The target is tubulin-specific chaperone A from an arthropod, a small protein that helps β-tubulin fold. The site is a helical surface that is rich in charged side chains and broken by hydrophobic patches.

Target sequence: MADPRVRQIFIKSGVVKRYAKEKISYEKEAEKEKQRLEKFRRENRDEHDIKKQEEVIQENLMMIPDCQRKLRAAYDELNDMLKNEKDLEEKDEYIKAKDVLKEAEPELA

The binder is an antibody Fv, and it starts as follows: VH: EVKLEESGGGLVQPGGSMKLSCVASGFSFSLFVMNWVRQSPEKGLEWVAEILSTSDEDVTYYAESVKGRFTISSDKSKRSVYLQMNNLRAEDTGIYFCSLRRLSFLYWGQGTLVTVSS VL: QAVVTQESALTTSPGETVTLTCRSSTGAVTPGQGANWVQEKPDHLFTGLIGGTSKRAPGVPARFSGSLIGDKAALTITGAQTDDEAIYFCALEYPNGRVFGGGTKLTVL

Modelled complex:
């Protein structure tokens, strides 16, 4: 079996990728729903339709802080591990993990 | 309040196929994370598949034991998530639950029994 | 290939504090693995209790708490009640999905 540290890097990388994808997805959906609300207002849609759309937006917005908390935790764990395990820097898993951190970093804000 | 109802289970022979359904209510069905989890006496709870359903495309994940045989999908117009199960084996026997992950919590349906036996 | 291990059975008494644990075969359980705790009562009634290691689901009594203790995830019931008698499963996130433990049967006498 491979070095346990290499296995841990692989696991932590996969978790970061999953949480980053979720966070991006929630943000894209929230933006689409905000655009739909603006369209409803321009069309003078019924008050019920406006209120329902506002509720959908709020529901999606609640998901984002939860995703960010999970992503931040996973990101920091991977980042710290790579700093502590530099002797593995030539391993494929280490190199891929650096890429994962780079791709996920914009999603931390 | 989240409600999930599974259906479609029953008796099927090895090598056969079956499609499970999960109808959902109580939350926005625009974007969600839904899982299929099965329970058997031999293996306890076993995660089977996950779908992150988005407006652009769905992202799916499968347990190694079901890859290539099972397909998770959704139909937002019907507020439904499906599990298409092909080439069924005796080891696939169990109670299948759909499970929603929302704000880090798991919500569960009541399950549908799948029996794979000759 | 990850295996998640829990005590098979524990016995406690009303009013006592009991702690259930959840161990990963791949190493220490980390915050990024987002430990979940689920209660099963008769006729396959599943209820989510804890998500994201320590976040209590709405409506779950305050006597249930989640944490990391050492290299394990833990569910602590402070002041156990007779209706807490159930099977408790933990689940941990991995790159390819999540893995459930074998469950702990808690008896309250």
């Amino acid at each position: 079996m491979a070095d346990p540290r290499v296995r841990q890097i692989f696991i932590k990388s996969g978790v970061v990728k999953r949480y980053a994808k979720e966070k991006i997805s929630y943000e894209k959906e929230a933006e689409k729903e905000k655009q739909r609300l603006e369209k409803f207002r321009r069309e003078n849609r019924d008050e019920h339709d406006i209120k329902k759309q506002e509720e959908v937006i709020q529901e999606n917005l609640m998901m984002i802080p939860d995703c960010q908390r999970k992503l931040r935790a996973a990101y920091d764990e991977l980042n710290d591990m790579l700093k502590n395990e530099k002797d593995l820097e030539e391993k494929d898993e280490y190199i891929k993990a650096k890429d994962v951190l780079k791709e996920a970093e914009p999603e931390l804000a | 309040e989240v409600k999930l109802e599974e259906s479609g289970g029953g008796l099927v022979q090895p090598g056969g196929s079956m499609k499970l359904s999960c109808v959902a209510s109580g939350f926005s069905f625009s974007l969600f994370v839904m899982n299929w989890v099965r329970q058997s006496p031999e293996k306890g709870l076993e995660w089977v598949a996950e779908i992150l359903s988005t407006s652009d495309e769905d992202v799916t994940y499968y347990a190694e034991s079901v890859k290539g045989r099972f397909t998770i999908s959704s139909d937002k117009s019907k507020r439904s998530v499906y599990l298409q199960m092909n080439n069924l084996r005796a080891e696939d026997t169990g109670i299948y639950f759909c499970s929603l992950r929302r704000l880090s919590f798991l919500y569960w349906g009541q399950g549908t029994l799948v029996t794979v036996s000759s | 290939q990850a295996v998640v291990t829990q005590e098979s059975a524990l016995t406690t008494s009303p009013g006592e504090t009991v702690t259930l644990t959840c161990r990963s075969s791949t190493g220490a359980v980390t915050p990024g693995q987002g430990a979940n705790w689920v209660q099963e009562k008769p006729d396959h009634l599943f209820t989510g209790l804890i998500g994201g290691t320590s976040k209590r689901a709405p409506g779950v009594p305050a006597r249930f708490s989640g944490s990391l203790i050492g290299d394990k995830a833990a569910l602590t019931i402070t002041g156990a009640q007779t209706d807490d008698e159930a099977i408790y499963f933990c689940a941990l996130e991995y790159p390819n999905g999540r893995v459930f433990g074998g469950g702990t049967k808690l008896t309250v006498l």

Binder residues are labelled HC (heavy chain) or LC (light chain) and numbered sequentially along each chain; unlabelled residues are the target's. All structures here are models, and every effect on binding comes from computation rather than experiment.

The first variant, HC S55R with LC R98I, is predicted to be advantageous. In CDR-H2, the serine hydrogen-bonded to E29 and K32, whereas arginine forms salt bridges with E29 and E33, despite lying near R36. In CDR-L3, isoleucine makes no lasting contact but removes a positive charge beside R18. Either electrostatic change could be responsible, and both pass into the current lead.

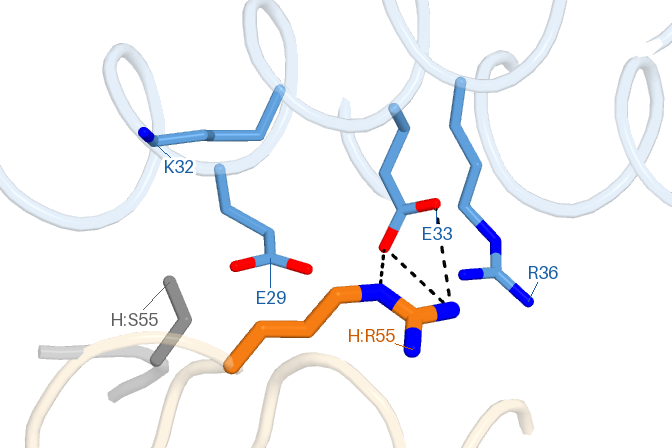
HC S55R with E29, K32, E33 and R36; in close-ups the old side chain is gray, the new one orange and target residues blue. These views use one predicted model apiece and draw its polar contacts as dashes; the description keeps to bonds found in a majority of the models.

HC R55P/S104Q is predicted to be severely damaging. Proline gives up the arginine's salt bridges and only grazes E29 and K32, while glutamine in CDR-H3 keeps a hydrogen bond to D66. The lost charge pairing is the likelier cause, though the two replacements are not separated.

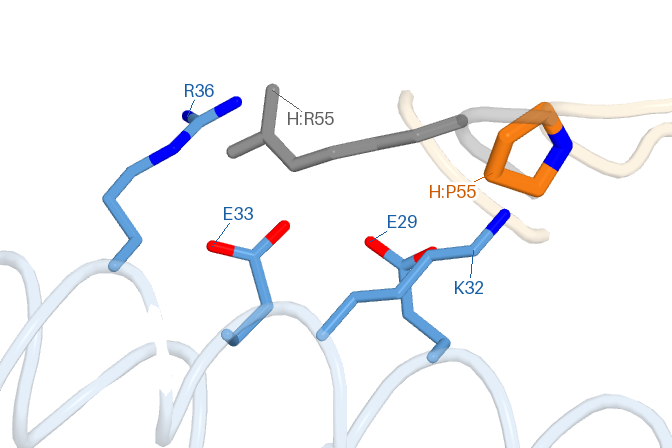
HC R55P with E29, K32, E33 and R36.

For HC R102K, in CDR-H3, the prediction is damaging. Lysine preserves the salt bridge with E59 but not the arginine's packing against E59 and M63, suggesting that the broad guanidinium group supplies more than charge.

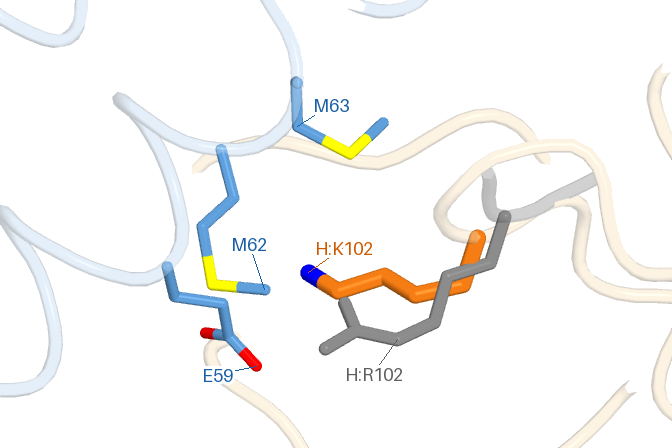
HC R102K with E59, M62 and M63.

HC L31V, in CDR-H1, is predicted to be advantageous. Leucine lay against Y26, E29 and N60; valine trades N60 for S25. HC S30 now hydrogen-bonds to E29 and HC V33 meets E22, although HC R55 loses some contacts. The shorter side chain may let the loop settle closer to the helix, and it joins the current lead.

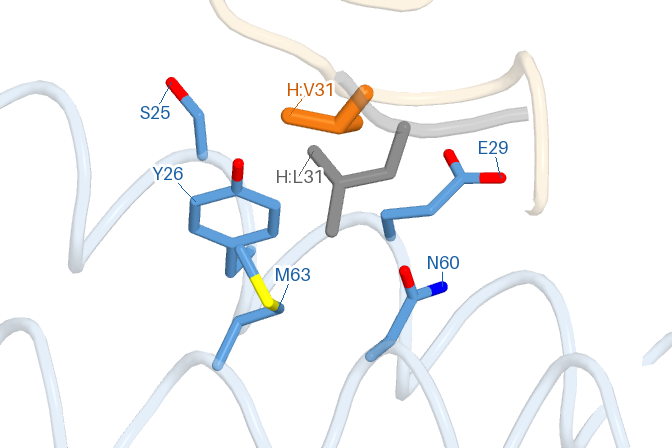
HC L31V with S25, Y26, E29, N60 and M63.

With HC S104W, the predicted effect is strongly damaging. The serine hydrogen-bonded to D66 and R69, but tryptophan hardly reaches D66, and the salt bridge between LC K55 and D66 also disappears. This polar spot probably cannot accommodate an indole ring.

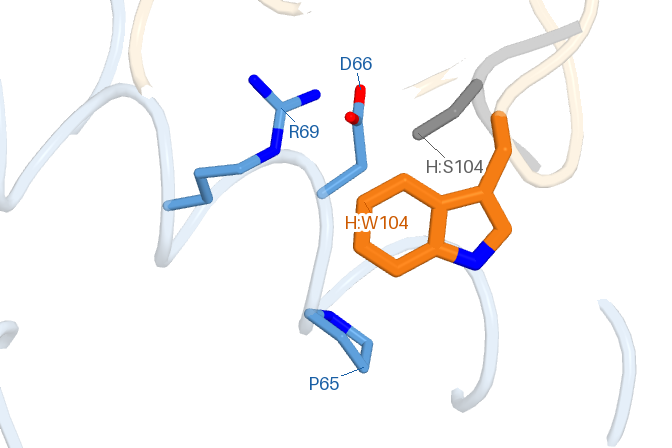
HC S104W with P65, D66 and R69, the old binder superposed on the new pose.

Pairing HC L103F with LC P95Y is predicted to be very damaging. Phenylalanine keeps the leucine's contacts with M62 and M63 but loses D66, and tyrosine covers F10, I11 and G14 as the proline did. Such similar contacts do little to explain so large an effect.

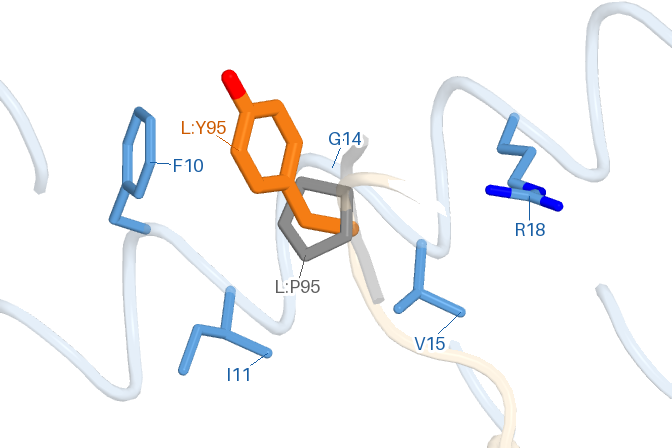
LC P95Y with F10, I11, G14, V15 and R18.

LC P31N/G34Q, in CDR-L1, is predicted to be advantageous. The proline and glycine were only marginally in contact with the target. Asparagine now makes a backbone hydrogen bond to E77, and glutamine lies against Y19 and K70, plausibly filling unused space. The current lead takes both, with their individual shares unknown.

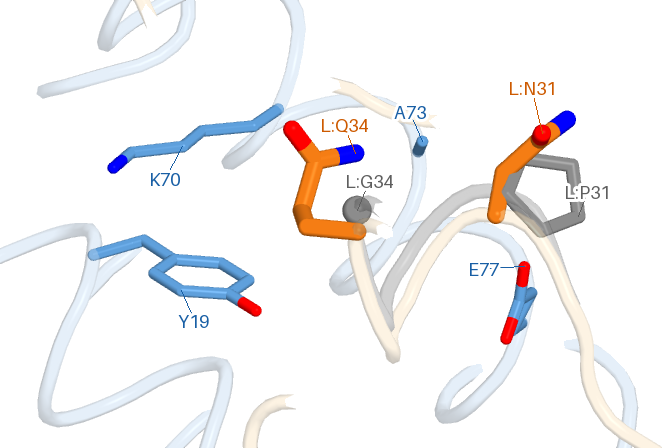
LC G34Q and P31N with Y19, K70, A73 and E77.

On its own, LC P95V is predicted to be damaging. Proline rests on I11 and G14, while valine shifts to F10 and G14. The ring may fit better over the flat surface at the glycine, or hold CDR-L3 in shape.

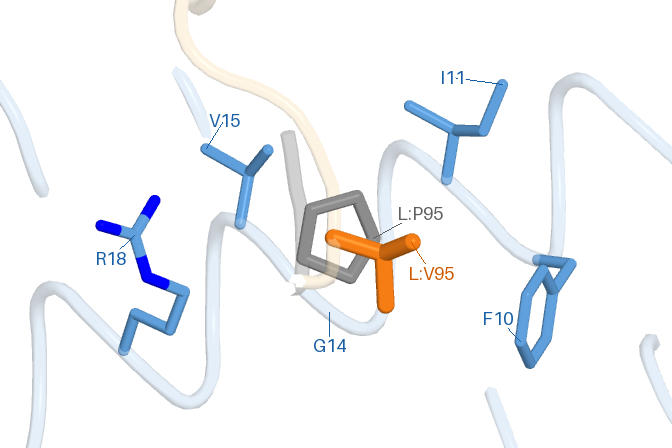
LC P95V with F10, I11, G14, V15 and R18.

LC Y94F is predicted to be tolerated, with essentially no change. Phenylalanine retains both the packing on I11 and the backbone hydrogen bond to R18, so the hydroxyl appears dispensable. The current lead keeps its tyrosine.

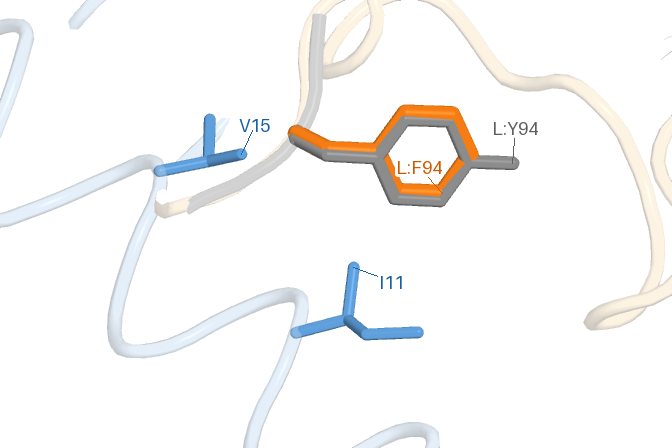
LC Y94F with I11 and V15.

A strongly damaging effect is predicted for LC T26R, in CDR-L1. Arginine keeps the backbone hydrogen bond to Q8 and the contact with I11, but loses the threonine's packing on R7. A long, positive side chain may be unwelcome beside that target arginine.

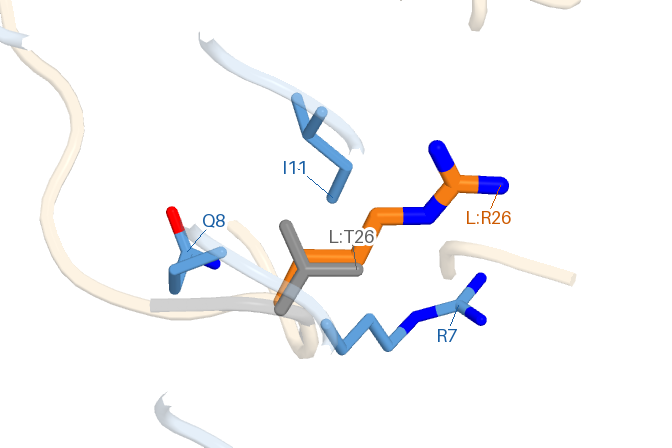
LC T26R with R7, Q8 and I11.

LC Y94I/N96Y is predicted to be highly damaging. Isoleucine loses the contact with I11 and the backbone bond to R18, merely brushing V15. The asparagine was only just in reach of R18, and the tyrosine replacing it finds no stable partner. Losing the aromatic ring at LC 94 may be the main cost.

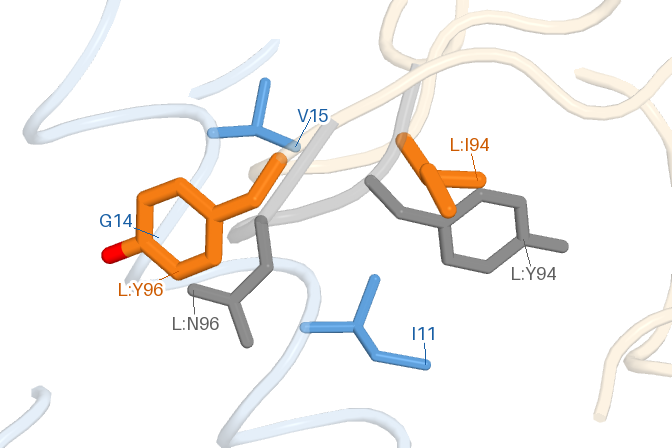
LC Y94I/N96Y with I11, G14 and V15.

For HC S30D, the prediction is severely damaging. Serine hydrogen-bonded to E29; aspartate loses that bond and places a negative charge near E29 and E33. Repulsion from this acidic patch is the natural explanation.

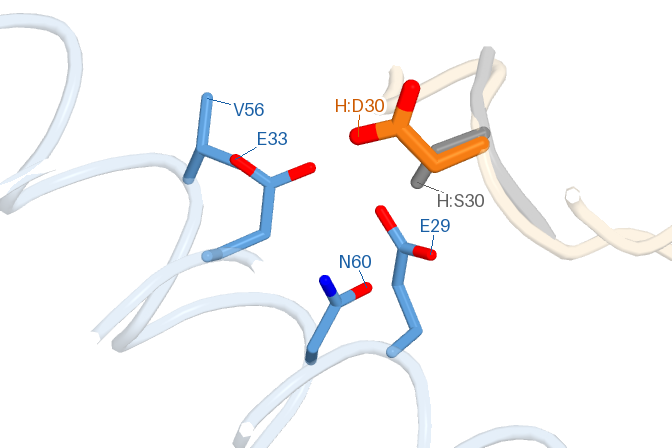
HC S30D with E29, E33, V56 and N60.

HC V31N with LC Y94A is predicted to be very damaging. Asparagine hydrogen-bonds to S25 and still meets Y26 and E29, though burying its amide may be costly. Alanine keeps the backbone bond to R18 but cannot reach I11. Either loss of hydrophobic surface could matter.

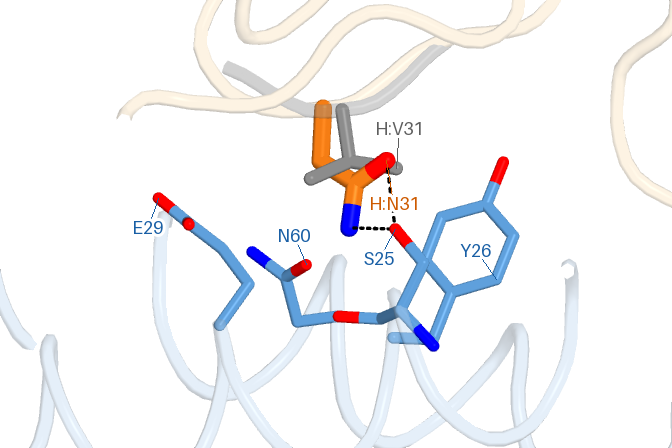
HC V31N with S25, Y26, E29 and N60.

The CDR-H2 variant HC L52Q/R55D is predicted to be strongly damaging. Glutamine abandons the leucine's packing on K21 and E22. Aspartate pairs with K32, but gives up the salt bridges to E29 and E33 and now faces E29 with the same charge. Both replacements plausibly contribute.

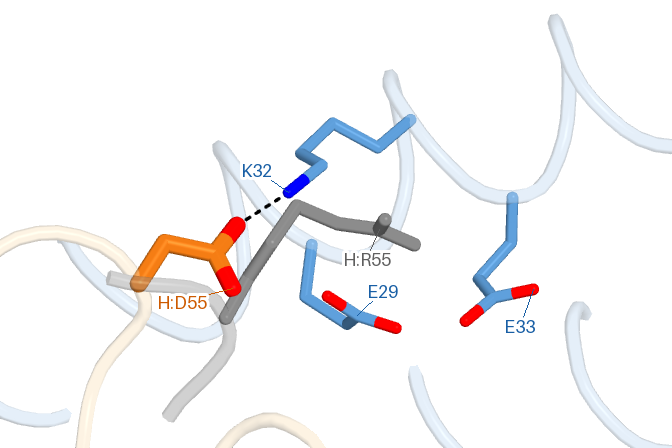
HC R55D with E29, K32 and E33.

Combining HC T54I with LC P95S is predicted to be highly damaging. Isoleucine in CDR-H2 packs against S25, which threonine scarcely reached, and serine stays on I11 and G14. These contacts do not account for the result, though a loop loosened by losing its proline might, as might the loss of the salt bridge between HC D56 and K28.

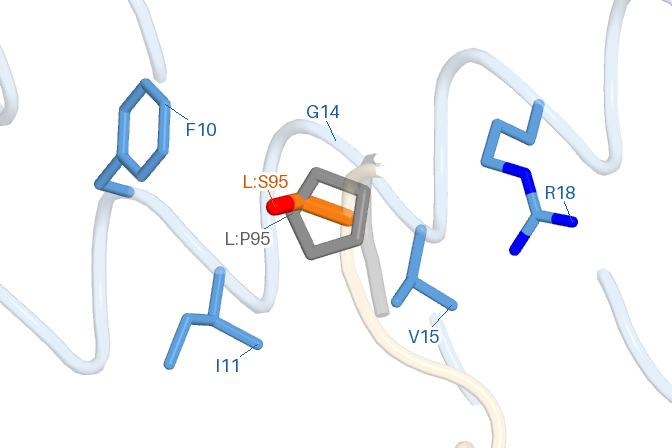
LC P95S with F10, I11, G14, V15 and R18.

A severely damaging outcome is predicted for HC D56Y with LC G97E. Tyrosine in CDR-H2 forfeits the aspartate's salt bridge with K28. Glutamate finds no steady partner where glycine skimmed R18, and LC Y94 loses its backbone bond to R18, perhaps because CDR-L3 is distorted.

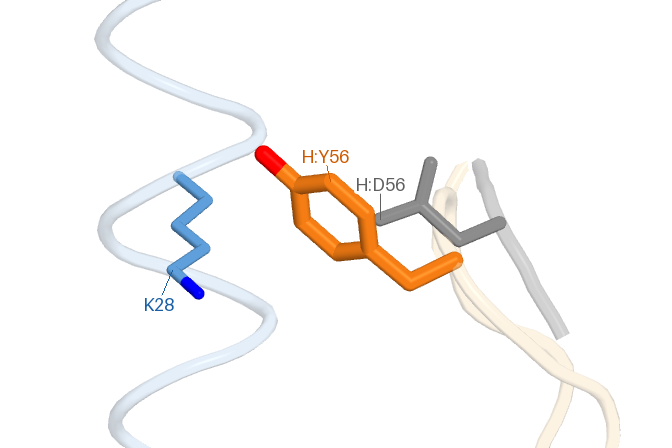
HC D56Y with K28.

HC R101D, in CDR-H3, is predicted to be tolerated, ranking about level with the current lead. Arginine paired with E22 but sat near R18 and K70, and aspartate makes no persistent contact. The lost attraction and the relieved repulsion may roughly cancel. The arginine stays.

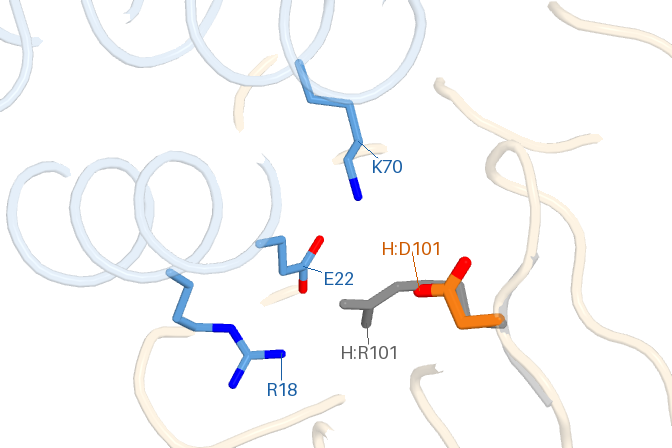
HC R101D with R18, E22 and K70.

The best design overall carries HC L31V/S55R and LC P31N/G34Q/R98I. It is predicted to be strongly advantageous relative to the start, and its interface is modelled with confidence.

Final sequence: VH: EVKLEESGGGLVQPGGSMKLSCVASGFSFSVFVMNWVRQSPEKGLEWVAEILSTRDEDVTYYAESVKGRFTISSDKSKRSVYLQMNNLRAEDTGIYFCSLRRLSFLYWGQGTLVTVSS VL: QAVVTQESALTTSPGETVTLTCRSSTGAVTNGQQANWVQEKPDHLFTGLIGGTSKRAPGVPARFSGSLIGDKAALTITGAQTDDEAIYFCALEYPNGIVFGGGTKLTVL

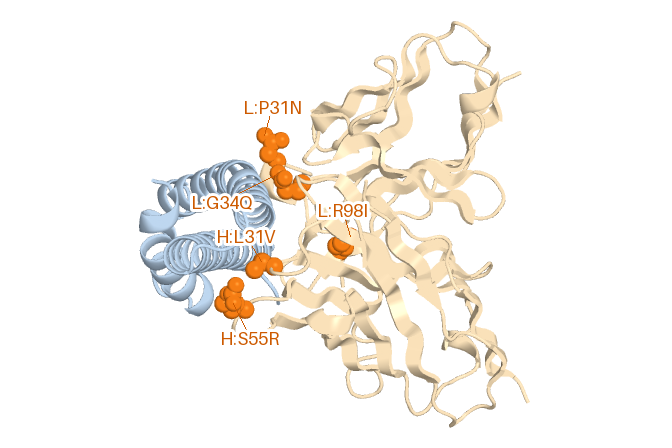
The whole final complex, with the target pale blue, the binder pale orange and side chains that differ from the start as orange spheres.

The predictions favor a binder that matches this target's charges patch by patch. Around E29 and E33, that means arginine at HC 55 and a small neutral hydrogen-bond donor at HC 30, with acidic residues avoided. Arginine is preferred to lysine at HC 102, against E59 and M63, and serine suits HC 104 beside D66. The best design also pairs HC D56 with K28, and HC E50 and LC E93 with R18, while shedding the nearby positive charge at LC 98. HC 101 accepts either arginine or aspartate.

Between the charges, the models favor close fit over bulk: valine at HC 31 against S25 and Y26, leucines at HC 52 and HC 103, an aromatic ring at LC 94 on I11, and proline at LC 95 over G14. CDR-L1 does best with threonine at LC 26 and the amide pair at LC 31 and LC 34, facing E77, Y19 and K70. Preferences drawn only from paired replacements remain tentative. The clearest things to avoid are aspartate at HC 30, tryptophan at HC 104 and arginine at LC 26.